# Side-chain chemistry at an antibody interface with a DUF1330 protein

The target was a DUF1330 domain-containing protein from the Bacteroidota/Chlorobiota group, and the sequence used may represent a single domain.

Target sequence: MKNYIITQFIFLNEGKEEDFLQYEEAVLPLLKNHNGLLRWRIRPDKENIIHPAGDEQPFEIHIVYFDSKDDFLAYKNDPERLKHTGLAESAVKKIILIESEGTNRNEK

Starting antibody Fv: VH: EVQLVESGGGLIQPGGSLRLSCVVSGFTISDYPMSWIRQAPGKGLEWVSVILFGDITYYADSVKGRFTISRDSSQNTLYLQMNSLRAEDTAVYYCARVIGSFDAWGQGTLVTVSS VL: DIQMTQSPSPLSASVGDRVTITCQASQDIKDNLNWYQQKPGKAPKLLIHDADKLQAGVPSRFSGSGSGTDFTFTISSLQPEDIATYYCQQWSLSRFTFGGGTKVEIK

Structure prediction before any mutation:
């Protein structure tokens, strides 16, 4: 049962979209090795962000489910993921990361 | 600018204890794995310990059970507690940031274990 | 645990020479190998990560190649400032192993 949820709002440095997509291509497939599931990967359009929190818009929003926090940490510490840290540092301006635990409240 | 500054080295007798510190600036210490590496005089580099995300730790066999790596995010500082010190622990101790490699290093602090 | 065997050590060469250092792992480490330069009295500096990727700001005369168990580090044209000891290093399963080092000297 997946009850550990990671929500990320990902903001990129100007002109680094291709580098970030390259990073994602390398690391997102690793989720399955750690009981992770990319539930949502959203690329918002500017005109569809109705109440932005500031001047910057996220490039992507990810919602990832893990079976446990230990699985999330195992993914985060995966050597194959860590070897791409330099590419992420170059591409990513900031991440707003929310960790939560959830029970499905609307099971109908 | 990324900087790492080690301190706490000195002369200690065998069996003694010493705590090394590494103060970092230019990044938040909890955002990266961190490591200690040592180098005996005239010798090569030897990895000592790493602290990963979630404060999960690993040690070289030569120090396991005697050394403890830790960090304090509020002080932006990495520590190495060294107990039951031996002559073979004599070395310059470096702290380093981990991004799949050791991309940033401090200047090192000398630990001498001698009677 | 993975053993790293580095050769030659030491190495003497003339300015302008092509310098080659090899590193052999006791088991397959894919491309998980890094190269460091250490000048006398200084901390090591990362030159090459993931076998063949040059760290930013590192001169292009430095290069790496290899995968699996056999890795090569090359200085295409040795400069006086390249006098240093060079180390290979692997990372697997949250453990790290350095090679014994290769001291490069000008003859």
């Amino acid at each position: 049962m997946k009850n550990y949820i990671i929500t990320q709002f990902i903001f990129l440095n100007e002109g680094k979209e291709e580098d970030f997509l390259q990073y994602e291509e390398a690391v997102l497939p690793l989720l399955k090795n750690h009981n992770g599931l990319l539930r949502w990967r959203i690329r918002p359009d500017k005109e569809n962000i109705i109440h932005p929190a500031g001047d910057e818009q996220p490039f992507e929003i990810h919602i990832v489910y893990f079976d446990s926090k230990d699985d999330f940490l195992a993914y985060k510490n995966d050597p194959e993921r860590l070897k791409h840290t330099g590419l992420a540092e170059s591409a990513v301006k900031k991440i707003i990361l929310i960790e939560s635990e959830g029970t499905n409240r609307n099971e109908k | 600018e990324v900087q790492l500054v080690e301190s706490g080295g000195g002369l200690i007798q065998p069996g003694g204890s010493l705590r090394l510190s590494c103060v970092v600036s230019g990044f938040t210490i909890s955002d990266y794995p961190m490591s200690w590496i040592r180098q005996a005089p005239g010798k090569g580099l030897e990895w000592v310990s790493v602290i990963l995300f979630g404060d999960i730790t690993y040690y070289a066999d030569s120090v396991k059970g005697r050394f403890t790596i830790s960090r304090d995010s509020s002080q932006n500082t990495l520590y190495l507690q060294m107990n039951s010190l031996r002559a073979e622990d004599t070395a310059v101790y470096y702290c380093a940031r981990v991004i799949g490699s050791f991309d940033a290093w401090g200047q090192g602090t000398l630990v001498t274990v001698s009677s | 645990d993975i053993q790293m065997t580095q050769s030659p050590s030491p190495l003497s060469a003339s300015v302008g020479d092509r310098v080659t250092i090899t590193c052999q792992a006791s088991q397959d480490i894919k491309d998980n190998l890094n190269w460091y330069q250490q000048k006398p009295g200084k901390a090591p500096k990362l030159l090459i990560h993931d076998a063949d990727k040059l760290q930013a700001g590192v001169p292009s005369r430095f290069s790496g190649s290899g995968s699996g168990t056999d890795f090569t580090f090359t200085i295409s044209s040795l400069q006086p400032e390249d006098i240093a000891t060079y180390y290979c290093q692997q990372w697997s399963l949250s453990r790290f192993t350095f090679g014994g080092g290769t001291k490069v000297e000008i003859k």

The site was a helical surface extending from target Leu73 to Glu89. Antibody residues are labelled heavy-chain or light-chain and numbered sequentially along each chain; unlabelled residues belong to the target. All structures and changes in binding were computed, not measured. Each design made one replacement in the current lead, initially the starting antibody.

## Loops bordering the site

The first design, light-chain S92G, removed a CDR-L3 serine that had no persistent contact with the target. It was predicted to match the current lead and was not retained. Glycine made no lasting contact either, and although heavy-chain Ile56 now reached Leu73, the serine side chain appeared dispensable.

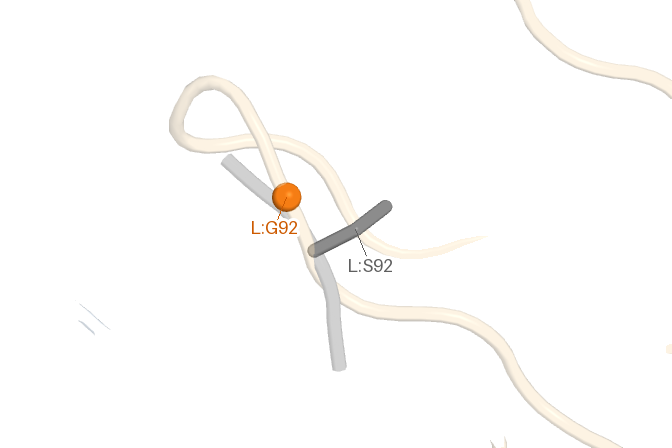
Light-chain S92G, with no target residue near enough to draw; close-ups show old side chains in gray, new ones in orange and target residues in blue. Each close-up shows one of several predicted models, with close polar atoms joined by dashes; a bond that most other predictions lack is treated as absent in the text.

Heavy-chain F53E replaced a CDR-H2 phenylalanine that lay against Lys76 and Asn77 and hydrogen-bonded to Asn77 through its backbone. In the model, it severely impaired binding. The complex could not be placed with confidence, so the new contacts were unknown, but a charged carboxylate was probably a poor substitute for a broad nonpolar ring.

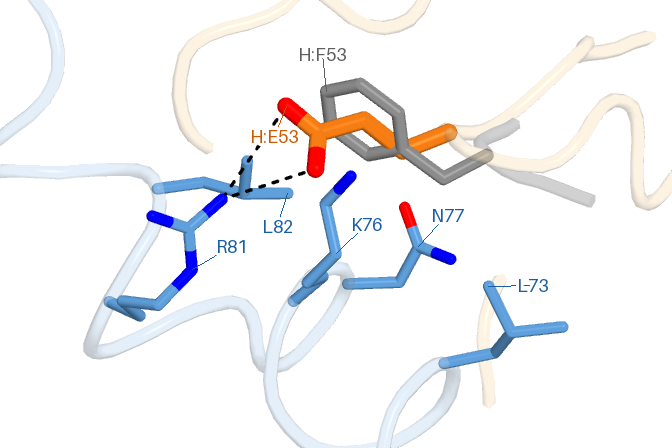
Heavy-chain F53E beside target Leu73, Lys76, Asn77, Arg81 and Leu82.

In CDR-H1, heavy-chain Y32M exchanged a tyrosine that touched and hydrogen-bonded to Glu89. Placed in the current lead, it left predicted binding about where it was, and tyrosine stayed. Methionine rested on Thr85, while heavy-chain Ile56 again met Leu73. These nonpolar contacts may have offset the lost hydrogen bond.

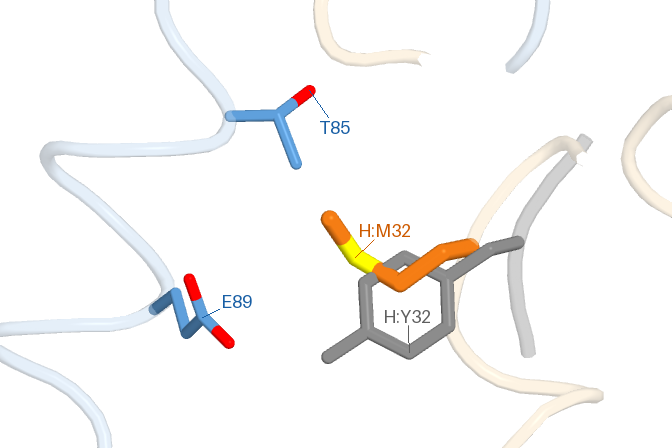
Heavy-chain Y32M with target Thr85 and Glu89.

## Around Lys83 and Thr85

Light-chain N32Y enlarged a CDR-L1 asparagine that hydrogen-bonded to Lys83. The variant gained predicted affinity and became the current lead. Tyrosine lay against Pro79 and Lys83 and formed a hydrogen bond with Glu80. It probably suited this surface because its ring could cover the proline and the lysine's hydrocarbon stem while its hydroxyl reached a polar partner.

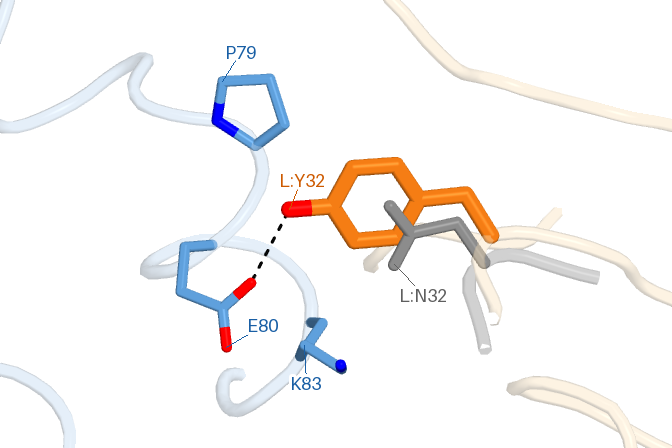
Light-chain N32Y with target Pro79, Glu80 and Lys83.

Heavy-chain I99N introduced an amide in CDR-H3, where isoleucine had rested on Thr85. Put simply, the antibody was expected to hold the target more tightly, and this design took over as the current lead. Asparagine hydrogen-bonded to the backbone of Gly86, plausibly satisfying a polar group that isoleucine could not. Nearby, heavy-chain Tyr32 gained contact with Gly86, heavy-chain Asp31 came against the similarly charged Glu89, and heavy-chain Arg97 lost its salt bridge to Glu89.

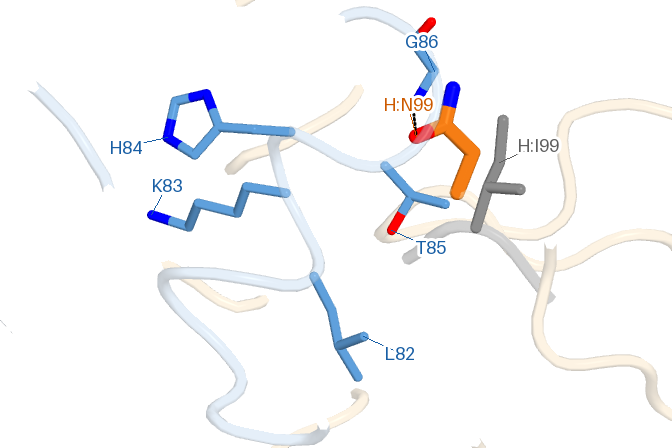
Heavy-chain I99N beside the target stretch from Leu82 to Gly86.

Light-chain D50N neutralized a CDR-L2 aspartate in contact with Lys83. Its predicted effect, relative to the current lead, was a sharp reduction in binding. Asparagine still touched Lys83, although heavy-chain Asp31 and Tyr32 lost contact with Glu89 and Thr85, respectively. Since the side chains are similar in shape, the lost attraction to lysine was a likely cause, even though the aspartate had shown no salt bridge.

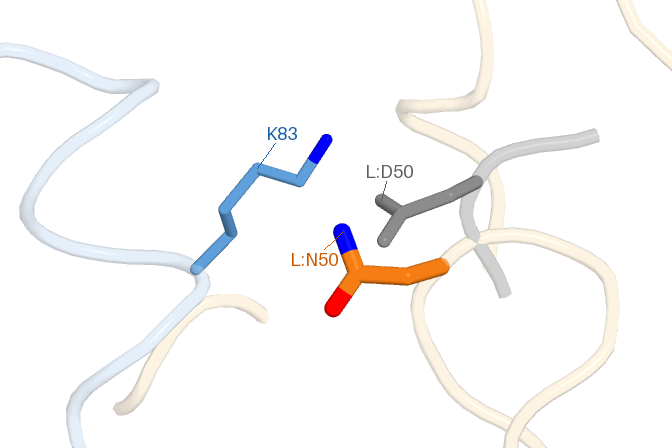
Light-chain D50N next to target Lys83.

## The aromatic contacts

Heavy-chain F53Y added a hydroxyl to the ring that now touched Leu82 as well as Lys76 and Asn77. This antibody fell far short of the current lead in predicted binding. Tyrosine preserved those contacts and the backbone hydrogen bond, so the local interactions did not explain the loss. The hydroxyl may have displaced the antibody slightly, as packing against Glu80, Gly86 and Glu89 diminished elsewhere.

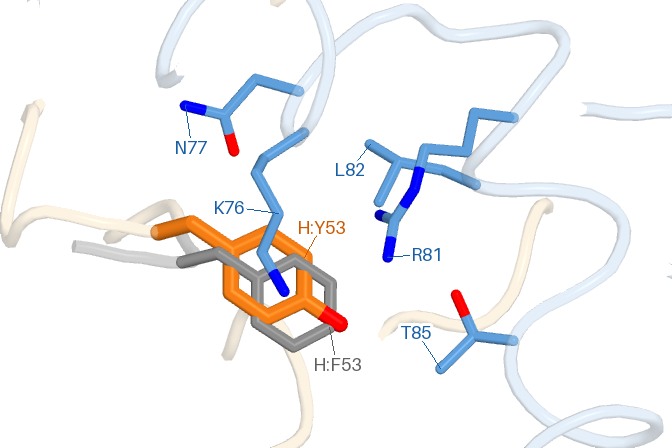
Heavy-chain F53Y among target Lys76, Asn77, Arg81, Leu82 and Thr85.

Light-chain Y32T shortened the residue spanning Pro79, Glu80 and Lys83. When modelled, it appeared to weaken binding greatly. Threonine reached only Lys83, and light-chain Trp91 lost its contact with that lysine. Despite new heavy-chain contacts at Leu82 and Thr85, the small side chain apparently could not replace the ring's coverage or its hydrogen bond to Glu80.

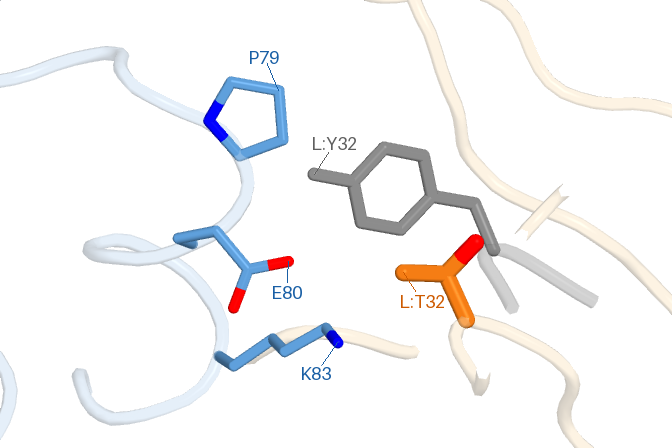
Light-chain Y32T facing target Pro79, Glu80 and Lys83.

Heavy-chain Y32H put a smaller ring where tyrosine touched Thr85, Gly86 and Glu89 and hydrogen-bonded to the last of these. In the current lead, it shifted predicted binding unfavorably. Histidine kept the hydrogen bond and the Thr85 and Glu89 contacts but missed Gly86. Coverage there may have mattered, since the tolerated methionine had been tested before tyrosine acquired that contact.

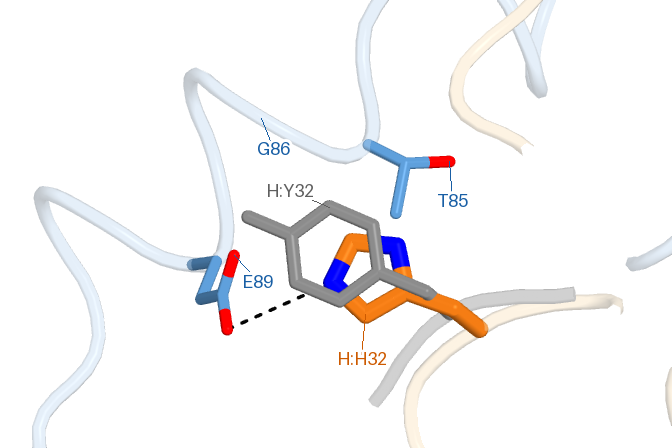
Heavy-chain Y32H with target Thr85, Gly86 and Glu89.

## The CDR-H3 and CDR-L1 surfaces

Heavy-chain N99L substituted a nonpolar side chain of similar size for the asparagine bonded to the Gly86 backbone. The variant suffered a large loss of predicted affinity. Leucine rested on Thr85, as the original isoleucine had, and neighboring heavy-chain contacts with Gly86 and Glu89 disappeared. This suggested that filling the space was insufficient without the hydrogen bond.

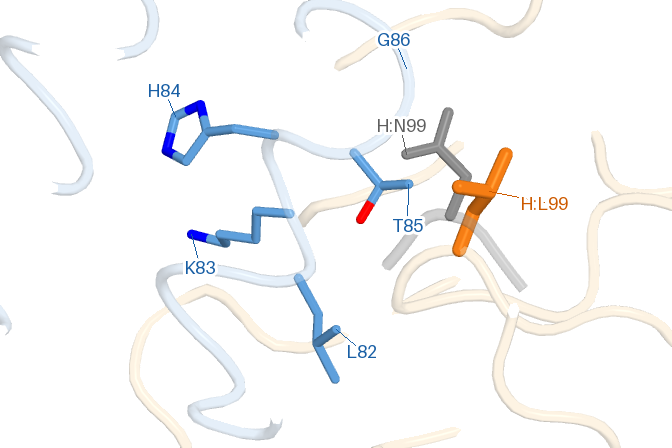
Heavy-chain N99L alongside target Leu82 through Gly86.

Heavy-chain N99T offered a hydroxyl in place of the same Gly86-bonded amide. In short, the antibody was predicted to bind less tightly. Threonine only grazed Leu82, Lys83 and Thr85 and made no bond to Gly86. Polarity alone seemed inadequate, probably because the shorter, branched side chain could not reach the backbone.

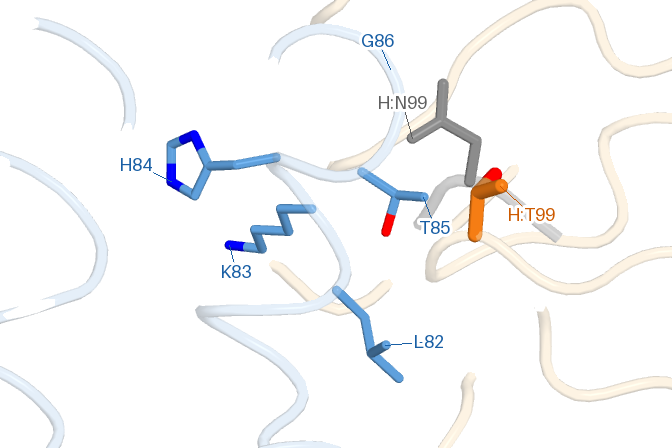
Heavy-chain N99T near target Leu82, Lys83, His84, Thr85 and Gly86.

Light-chain D31L removed an aspartate that formed a salt bridge with Lys83 but also lay near the negatively charged Glu80. Its computed effect was to reduce binding relative to the current lead. Leucine found no stable partner on the target. The salt bridge was apparently worth more than any relief from repulsion.

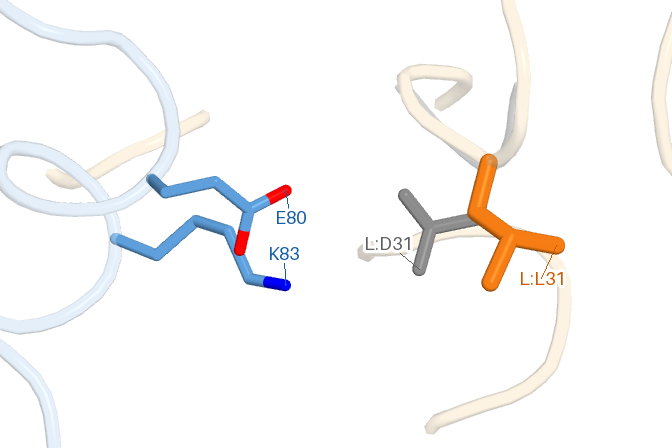
Light-chain D31L with target Glu80 and Lys83.

Light-chain Y32Q placed a flexible amide where tyrosine covered Pro79, Glu80 and Lys83. The resulting antibody was predicted to underperform the current lead. Glutamine retained the hydrogen bond to Glu80 but none of the ring's packing. Its loss was milder than threonine's, suggesting that both the bond and the aromatic surface contributed.

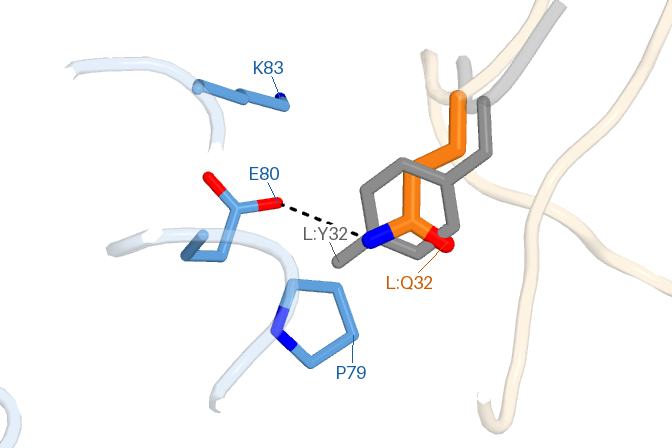
Light-chain Y32Q beside target Pro79, Glu80 and Lys83.

Heavy-chain G100W added an indole to a CDR-H3 glycine whose backbone hydrogen-bonded to that of Leu82. The model indicated severely impaired binding. Tryptophan contacted Lys83, but the backbone bond vanished, as did the contact between light-chain Trp91 and Lys83. The added bulk probably prevented the close approach that glycine allowed.

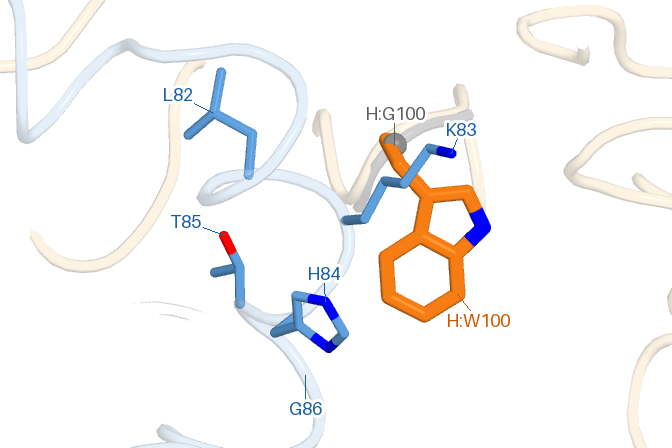
Heavy-chain G100W against the target segment from Leu82 to Gly86.

## Along the surface from Pro79 to Glu89

Light-chain D50S shortened and neutralized the aspartate touching Lys83. Introduced into the current lead, it moved predicted binding downward. Serine scarcely reached the lysine, and light-chain Tyr32 lost its packing against Glu80. Both neutral replacements thus pointed to a preference for negative charge, although the contacts did not explain why serine cost less than asparagine.

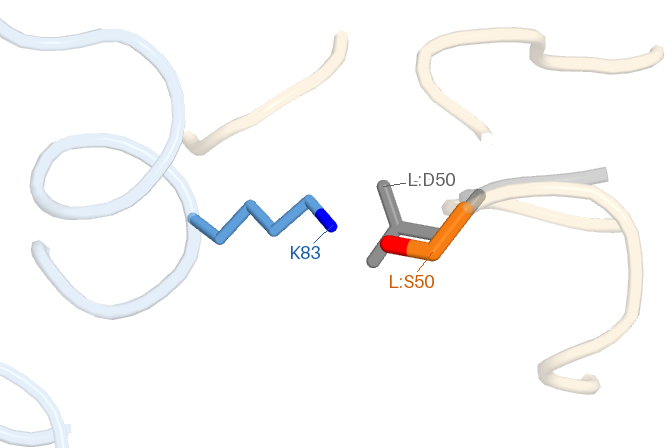
Light-chain D50S near target Lys83.

Heavy-chain Y32K put a positive charge in place of the ring lying across Thr85, Gly86 and Glu89. Predicted affinity dropped steeply. Lysine formed a salt bridge with Glu89, and heavy-chain Asn99 gained a hydrogen bond to Thr85, but the ring's packing was lost. An exposed ion pair was probably poor compensation, given that methionine and histidine had both kept contact with Thr85 and fared better.

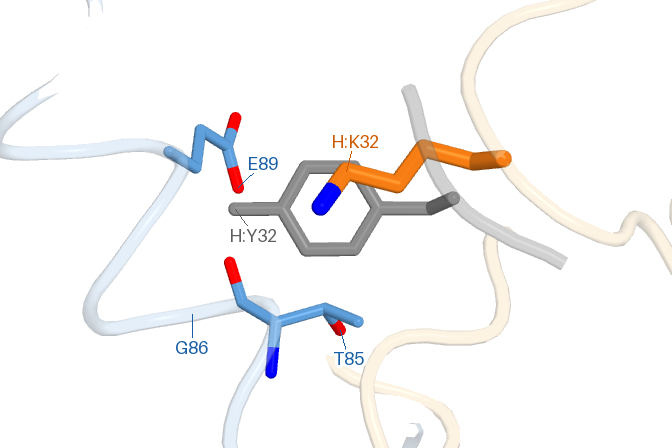
Heavy-chain Y32K with target Thr85, Gly86 and Glu89.

Heavy-chain N99Q lengthened the amide side chain bonded to Gly86 by one methylene. Put simply, a looser hold on the target was predicted. Glutamine kept the backbone hydrogen bond and also touched Thr85, so the contacts alone did not account for the decline. The longer chain may have bonded with poorer geometry or at a greater cost in flexibility.

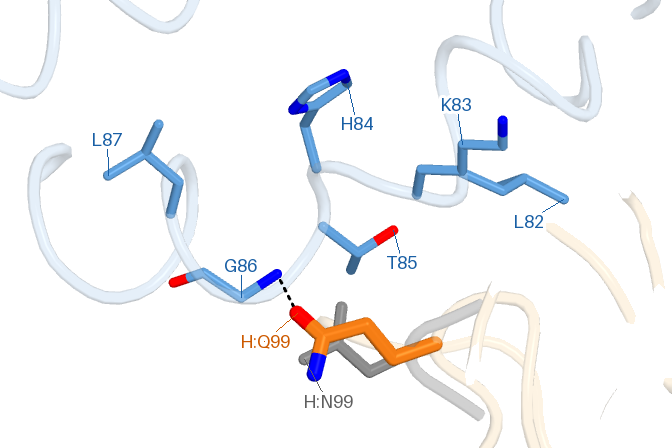
Heavy-chain N99Q beside target Leu82 through Leu87.

Light-chain L93P replaced a CDR-L3 leucine that had no consistent target contact. Its predicted effect was to improve binding, and the design became the current lead. Proline nestled against Pro79 and Leu82. Its compact nonpolar ring likely suited this hydrophobic patch and may also have restrained the loop in a useful conformation.

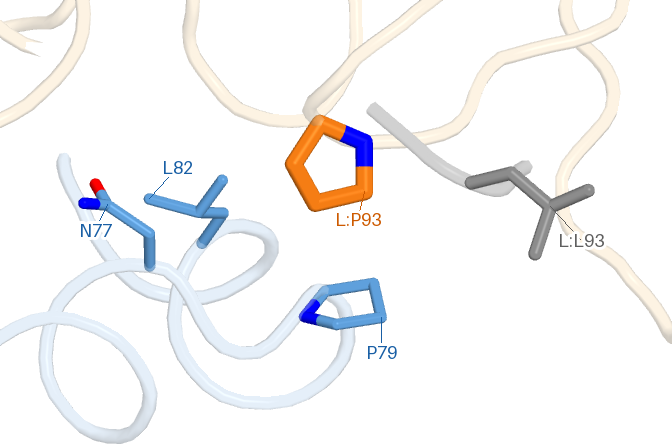
Light-chain L93P with target Asn77, Pro79 and Leu82, the previous antibody superimposed on the new pose.

## The interface as a whole

The best design combined light-chain N32Y, heavy-chain I99N and light-chain L93P. It was predicted to bind far better than the starting antibody, with a confidently modelled interface in which heavy-chain Asn99 hydrogen-bonded to the backbones of both Thr85 and Gly86.

Final antibody Fv: VH: EVQLVESGGGLIQPGGSLRLSCVVSGFTISDYPMSWIRQAPGKGLEWVSVILFGDITYYADSVKGRFTISRDSSQNTLYLQMNSLRAEDTAVYYCARVNGSFDAWGQGTLVTVSS VL: DIQMTQSPSPLSASVGDRVTITCQASQDIKDYLNWYQQKPGKAPKLLIHDADKLQAGVPSRFSGSGSGTDFTFTISSLQPEDIATYYCQQWSPSRFTFGGGTKVEIK

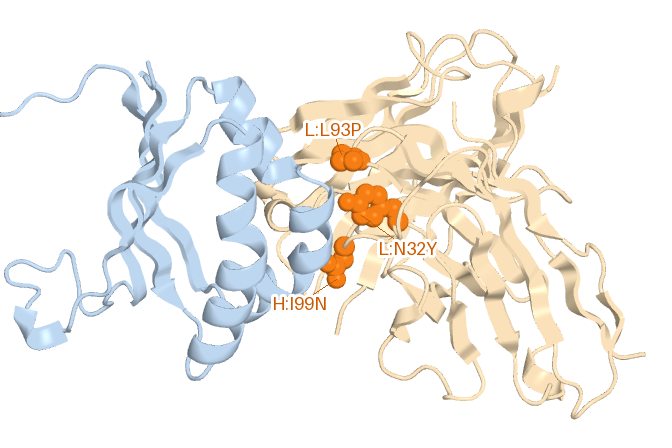
The final complex, with the target in pale blue, the antibody in pale orange and side chains differing from the start as orange spheres.

Around Pro79, Glu80 and Lys83, the predictions favored a combination of packing and negative charge. Light-chain Tyr32 supplied a ring and a hydrogen bond, light-chain Asp31 and Asp50 flanked the lysine, and light-chain Pro93 covered Pro79 and Leu82 alongside light-chain Trp91, which was never varied. From Leu82 to Gly86, they favored close approach to the target backbone, with glycine at heavy-chain position 100 and the short amide of asparagine at heavy-chain position 99. Toward the ends of the site, they favored heavy-chain Phe53 against Lys76, Asn77 and Leu82, and heavy-chain Tyr32 across Thr85, Gly86 and Glu89, although methionine had matched the latter in the starting antibody.

The predictions argued against neutralizing either light-chain aspartate near Lys83, shrinking light-chain Tyr32, adding a hydroxyl or charge at heavy-chain position 53, or trading heavy-chain Tyr32 for histidine or lysine. In CDR-H3, they disfavored bulk at heavy-chain position 100 and nonpolar, shorter or longer substitutes for heavy-chain Asn99.